# Minibinder edits against HigA

The binder covers a patch of strands, loops and short helical stretches on the killer suppression protein HigA from Parasutterella. Its second helix lies across this surface, flanked by the first and third. All structures and binding outcomes here come from computation, not experiment.

Target sequence: MQVEYATVYLEQLCTDQRRAQAELGQHCARKLYTYLDSLKDAPSMEDVPPLGHLHVLTGDRAGQMAFKLDKKMRLVFSVRLPETGVCGLKEREKLVTIICVEYIGNYHD

Starting binder: MESKEEKIAEKFLKEAEELIKKILSSNDEEEIKKYKQKFYIFMLLMINFLKKHGLEEILKKVEEIIEKAQEKFDKEDD

Structure prediction before any mutation:
């Protein structure tokens, strides 16, 4: 999939492993890059393997998703949806082909 | 007197319930993992639809369904 980043800081974390290790720690950085590689390799959300306790967010981030990096650390991202495909039906996961990294850090789901 | 968007949301809710039933009734861990991911992606699409059309009452119901489903799923996964 196409992966976009909401800020330059998030882009730096997601493209520079040494910076991710320094900012997030070795464990979270390793998981982050595993998940990013899976997201980039998959043509759509349908093709993403169930790696990181993928879940949907509610409340003020309703409509965003997260992967678990550790107990409290999350990779949070949004999706881009076609206007007409949401009324959809079959192959809804195939409609999600672009994601944007919104937040990496501690988050209560 | 439901709007067109409200009727679509009710159909989404029925499909979500079917996914939950499939997850809770399955004996195959790989099938469960796949259906859970389908469920969360489906909930994502429904939340975005509800927000786009300003259906806040239905959105609150959907958020409650998600929370209840996560409690059941986590109890089985732990």
């Amino acid at each position: 999939m196409q992966v976009e980043y909401a800020t330059v800081y998030l882009e730096q974390l997601c493209t520079d492993q040494r910076r991710a290790q320094a900012e997030l720690g070795q464990h979270c950085a390793r998981k982050l890059y595993t998940y990013l590689d899976s997201l980039k390799d998959a043509p759509s959300m349908e093709d993403v393997p169930p790696l990181g306790h993928l879940h949907v967010l509610t409340g003020d981030r309703a409509g965003q998703m997260a992967f678990k990096l550790d107990k409290k650390m999350r990779l949070v991202f949004s999706v881009r949806l076609p206007e007409t495909g949401v009324c959809g039906l079959k192959e809804r996961e195939k409609l999600v082909t672009i994601i944007c990294v919104e937040y990496i850090g501690n988050y209560h789901d | 007197m439901e709007s067109k968007e409200e009727k679509i949301a009710e159909k989404f809710l029925k499909e979500a319930e079917e996914l939950i039933k499939k997850i809770l009734s399955s004996n195959d861990e790989e099938e469960i993992k796949k259906y859970k991911q389908k469920f969360y992606i489906f909930m994502l699409l429904m939340i975005n639809f509800l927000k786009k059309h300003g259906l806040e009452e239905i959105l609150k119901k959907v958020e409650e369904i998600i929370e209840k489903a996560q409690e059941k799923f986590d109890k089985e996964d732990d």

Edits always refer to binder residues, and each candidate is built on and compared with the best design so far.

## 1. E15->Q/K51->L

Predicted effect on affinity, E15->Q/K51->L: essentially none. On helix 1, neutral glutamine gives up the salt bridge to target R92. On helix 2, leucine still rests against target A62 but cannot make lysine's hydrogen bond to its backbone. Neither polar link seems essential here, and the starting design stays.

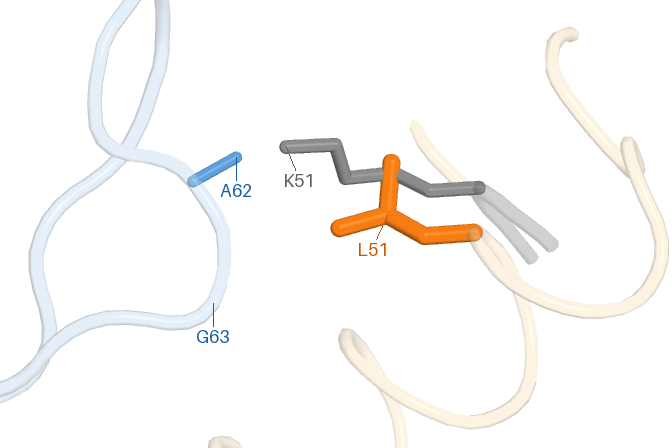
K51->L beside target A62 and G63, with the old side chain gray, the new one orange and target residues blue. In every panel, a dashed line is a polar contact in that particular model; a bond that most other predictions lack is treated as absent in the text.

## 2. I41->R/K51->M

For I41->R/K51->M against HigA, the prediction is unfavorable. Binder I41, on helix 2, originally packs against target M45 and E93. The edited complex has no reliable modelled arrangement, so contacts cannot explain the loss. Both edits are dropped.

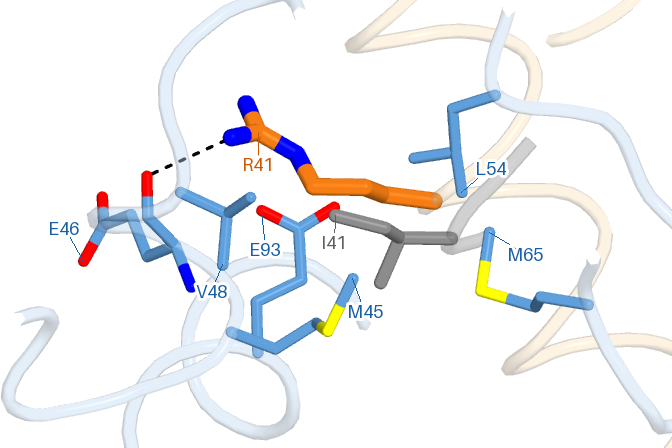
I41->R with target M45, L54, M65 and E93.

## 3. K52->E

Grafting K52->E onto the best design so far leaves its predicted grip about the same. This helix 2 lysine only grazes target E83, and glutamate only grazes target T84. The position is probably too peripheral for charge reversal to matter, and the edit is not kept.

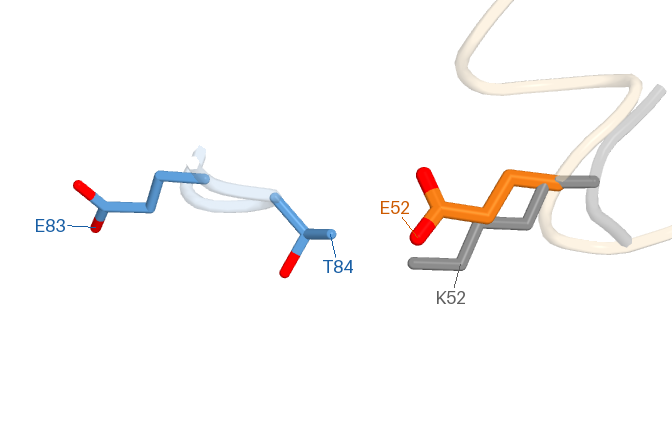
K52->E near target E83 and T84.

## 4. Y40->H

Predicted effect on affinity, Y40->H: strongly beneficial. The helix 2 tyrosine lies against target strand residues H55 and V56. Histidine keeps the contact with H55 and hydrogen-bonds to the backbone of V56. Its ring nitrogen probably satisfies a backbone group that tyrosine only covers. This becomes the best design so far.

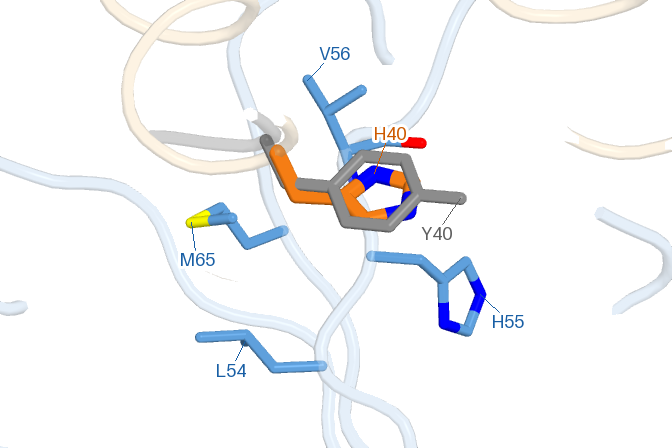
Y40->H with target L54, H55, V56 and M65.

## 5. F12->Y/L44->H

F12->Y/L44->H is predicted to be strongly unfavorable for binding. On helix 1, tyrosine keeps the contact with target L89 and adds hydrogen bonds to target R92 and the C87 backbone. On helix 2, histidine replaces a leucine nestled among target V56, M65 and V79, and bonds to the backbone of target G63. Burying a polar ring there may cost more than the new bonds repay. Neither edit stays.

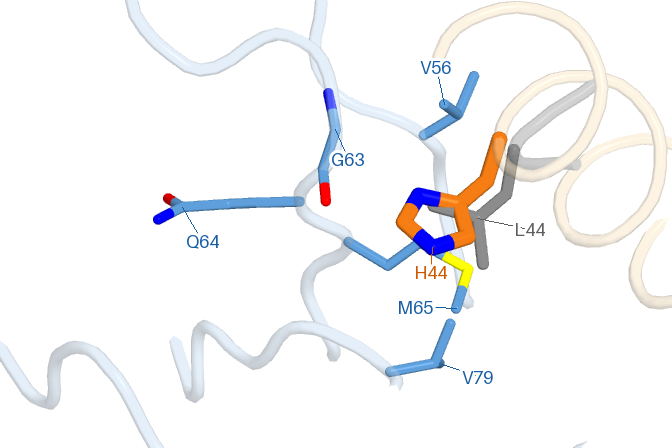
L44->H among target V56, G63, M65 and V79.

## 6. M43->F/E63->L

Grafting on M43->F/E63->L is predicted to loosen the binder's grip. Binder position 43 only brushes target V56 with either side chain. On helix 3, leucine packs against target T58 and A62 but loses glutamate's hydrogen bond to the target G59 backbone. That loss may matter, even though binder E67 gains a bond to target T58. The pair is dropped.

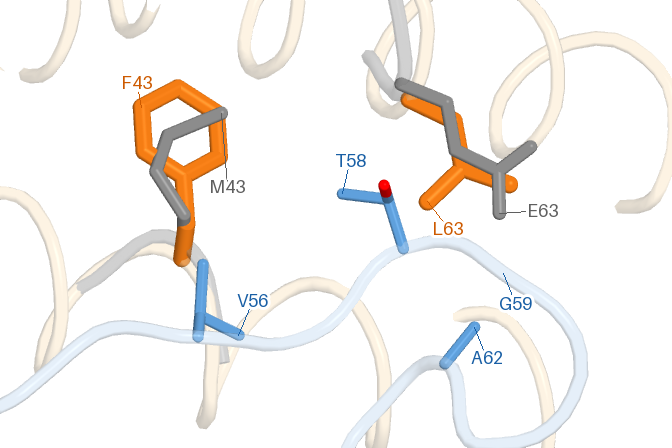
E63->L/M43->F with target V56, T58, G59 and A62.

## 7. H40->F/K51->N

Predicted effect on affinity, H40->F/K51->N: strongly detrimental. Phenylalanine covers target H55 and V56 without a backbone hydrogen bond, as tyrosine did. Asparagine loses hold of target A62, and binder I47 slips off target A62 and G63. Candidate 4 suggests that losing histidine is the main cost, though this pair cannot prove it. Neither is kept.

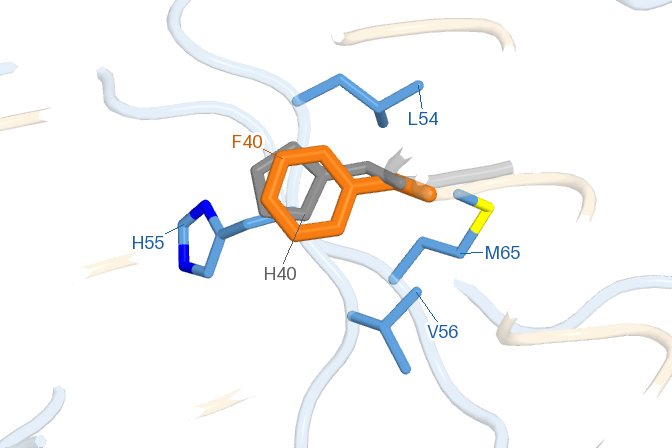
H40->F with target L54, H55, V56 and M65.

## 8. F12->L/I47->V

For F12->L/I47->V, the binding prediction is unfavorable. Binder position 12 shifts from target L89 to V86, while valine on helix 2 still meets target A62 and G63. The smaller side chains may fill the interface less well, but the contacts give no clear cause. Both are discarded.

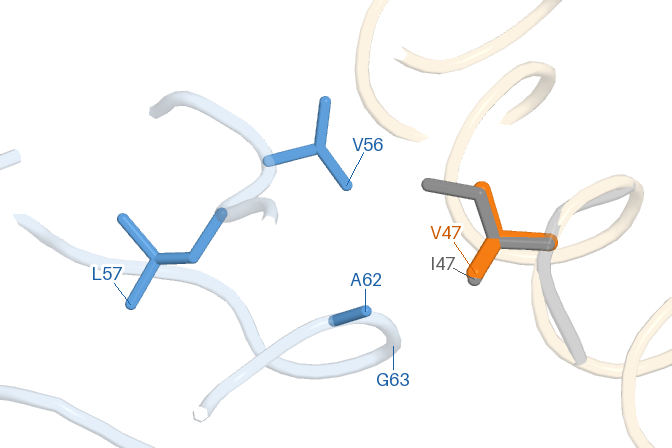
I47->V with target V56, L57, A62 and G63.

## 9. F12->Y/I41->R

Grafting on F12->Y/I41->R leaves the predicted grip roughly unchanged. Tyrosine stays against target L89. Arginine leaves target M45 and M65 and lies against target E46 and E93, whose acidity may offset the lost hydrophobic packing. The pair is not kept, but tolerance of tyrosine here points toward L44->H as the problem in candidate 5.

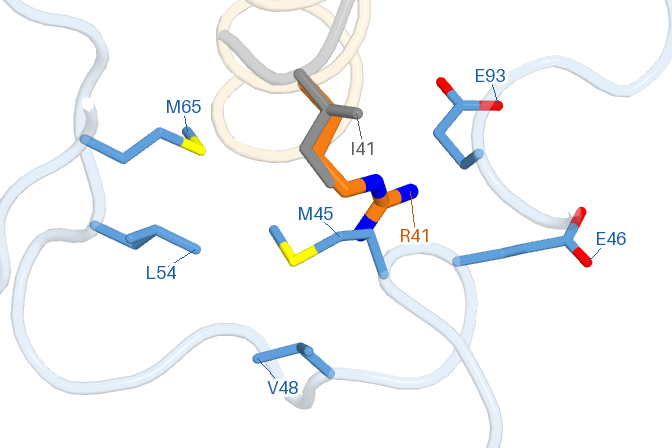
I41->R with target M45, E46, M65 and E93.

## 10. F12->M/E63->Q

Predicted effect on affinity, F12->M/E63->Q: beneficial. Methionine leaves target L89 and finds no stable partner. Glutamine preserves the packing on target T58 and the bond to the target G59 backbone, while binder E67 gains a hydrogen bond to that threonine. A neutral amide may suit this loop better, although neither edit is tested alone. Both carry forward.

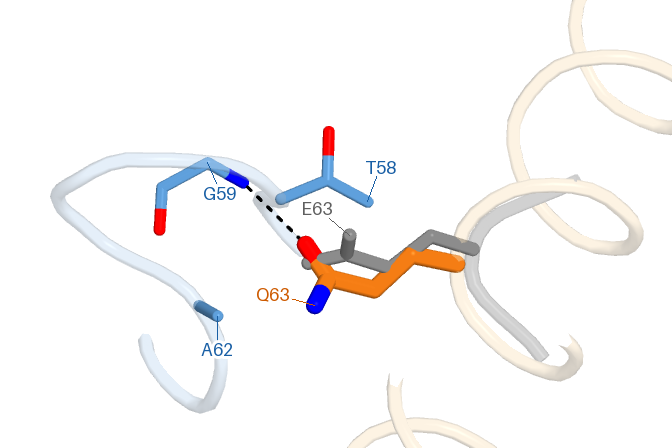
E63->Q beside target T58, G59 and A62.

## 11. I66->V/Q70->H

I66->V/Q70->H is predicted to have little effect on binding. On helix 3, valine retains isoleucine's contacts with target V56 and T58. Histidine gives up glutamine's hydrogen bond to the target V56 backbone and just skims target D109. That bond appears dispensable, and the best design so far stands.

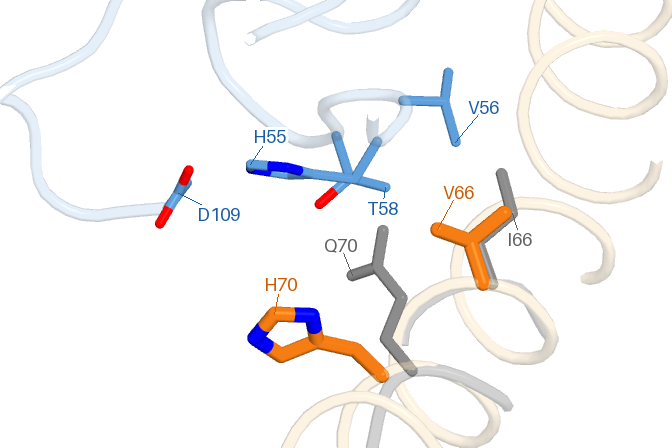
I66->V/Q70->H with target H55, V56, T58 and D109.

## 12. I47->Q/Q70->V

Grafting on I47->Q/Q70->V weakens the predicted grip. The new glutamine bonds to the target L57 backbone but leaves target G63, and valine makes no lasting contact. Binder Q63 and E67 also lose their hydrogen bonds to target G59 and T58. A polar residue at binder position 47 may unsettle the fit to this loop. Both edits are dropped.

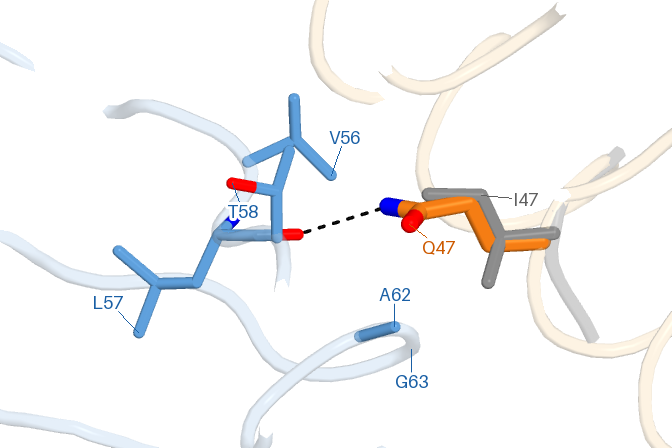
I47->Q with target L57, T58, A62 and G63.

## 13. Q63->R/I66->L

Predicted effect on affinity, Q63->R/I66->L: strongly detrimental. Arginine only skims target T58 and A62 and loses the bond to target G59, while binder E67 lets go of target T58. Leucine keeps isoleucine's partners, target V56 and T58, making arginine the likelier cause. Neither stays.

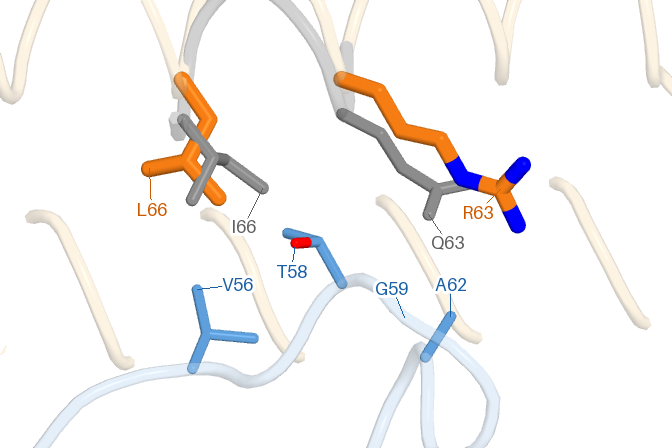
I66->L/Q63->R with target V56, T58, G59 and A62.

## 14. L44->Y/Q63->K

For L44->Y/Q63->K, the binding prediction is strongly unfavorable. Tyrosine keeps leucine's partners and bonds to the target V79 backbone, but binder I47 and N48 lose packing on target G63 and L81, respectively. The ring may prop helix 2 away. Lysine stays on target T58 but loses the bond to target G59, so either edit could contribute. Both are discarded.

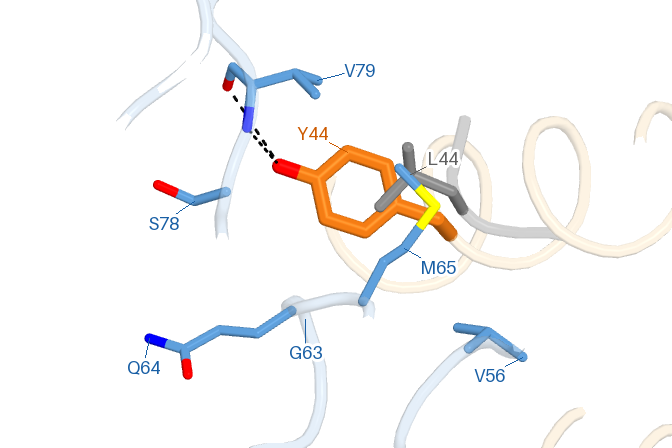
L44->Y among target V56, G63, M65 and V79.

## 15. F42->M/L44->F

Grafting on F42->M/L44->F is predicted to loosen the grip greatly. On helix 2, methionine keeps the contact with target L89. The new phenylalanine reaches target L81 but leaves target G63 and Q64. Since even a nonpolar ring accompanies a large loss, bulk at binder position 44 is a plausible cause. The pair is not kept.

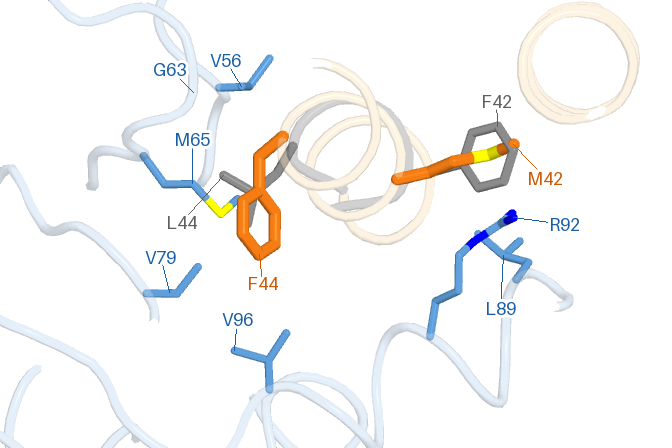
L44->F/F42->M with target V56, M65, V79 and L89.

## 16. L44->A/I66->V

Predicted effect on affinity, L44->A/I66->V: beneficial. Alanine touches only target V56 and M65, but binder I41 gains target L54 and M65, and binder L45 gains target V96. A small side chain may let helix 2 settle closer. Valine keeps its contacts with target V56 and T58 and was part of a neutral pair in candidate 11, so alanine is the likelier contributor. Both carry forward.

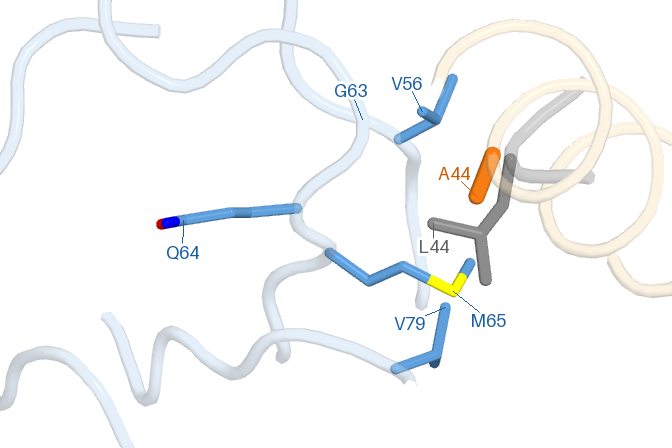
L44->A among target V56, G63, M65 and V79.

## The resulting design

Candidate 16 is the best overall, carrying F12->M/Y40->H/L44->A/E63->Q/I66->V. It is predicted to bind far better than the starting design, with a confidently modelled interface.

Final binder: MESKEEKIAEKMLKEAEELIKKILSSNDEEEIKKYKQKFHIFMALMINFLKKHGLEEILKKVQEIVEKAQEKFDKEDD

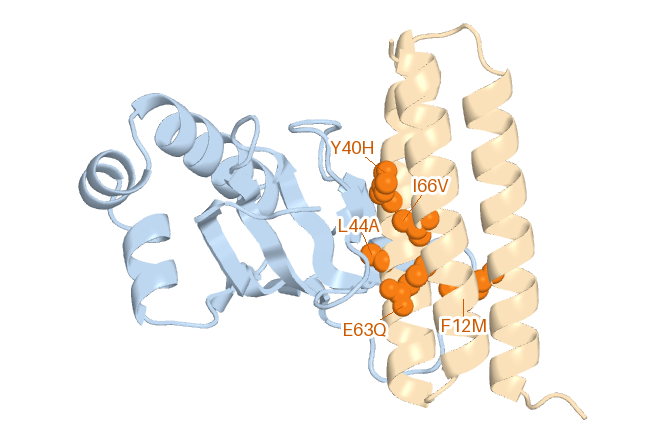
The final complex, with the target pale blue, the binder pale orange and side chains that differ from the start as orange spheres.

## What HigA wants from a binder

The predictions favor a closely seated helix 2 that hydrogen-bonds to the target backbone. The clearest preference is histidine at binder position 40, bonding to target V56. Position 44 appears to suit a small nonpolar side chain facing target V56 and M65. Around it, the best design keeps hydrophobic binder I41, L45 and I47 for packing, with binder Q37 and N48 bonding to the backbone of target V48 and G63, respectively.

On helix 3, the predictions favor glutamine at binder position 63, bonding to target G59, and accept valine or isoleucine at 66 against target V56 and T58. Binder positions 12, 15 and 52 look more forgiving.

Judging mostly from paired edits, the choices to avoid are rings at binder position 44, tyrosine or phenylalanine at 40, valine or glutamine at 47, and leucine or long basic side chains at 63. A new hydrogen bond does not by itself improve predicted binding, probably because the side chain making it must also fit.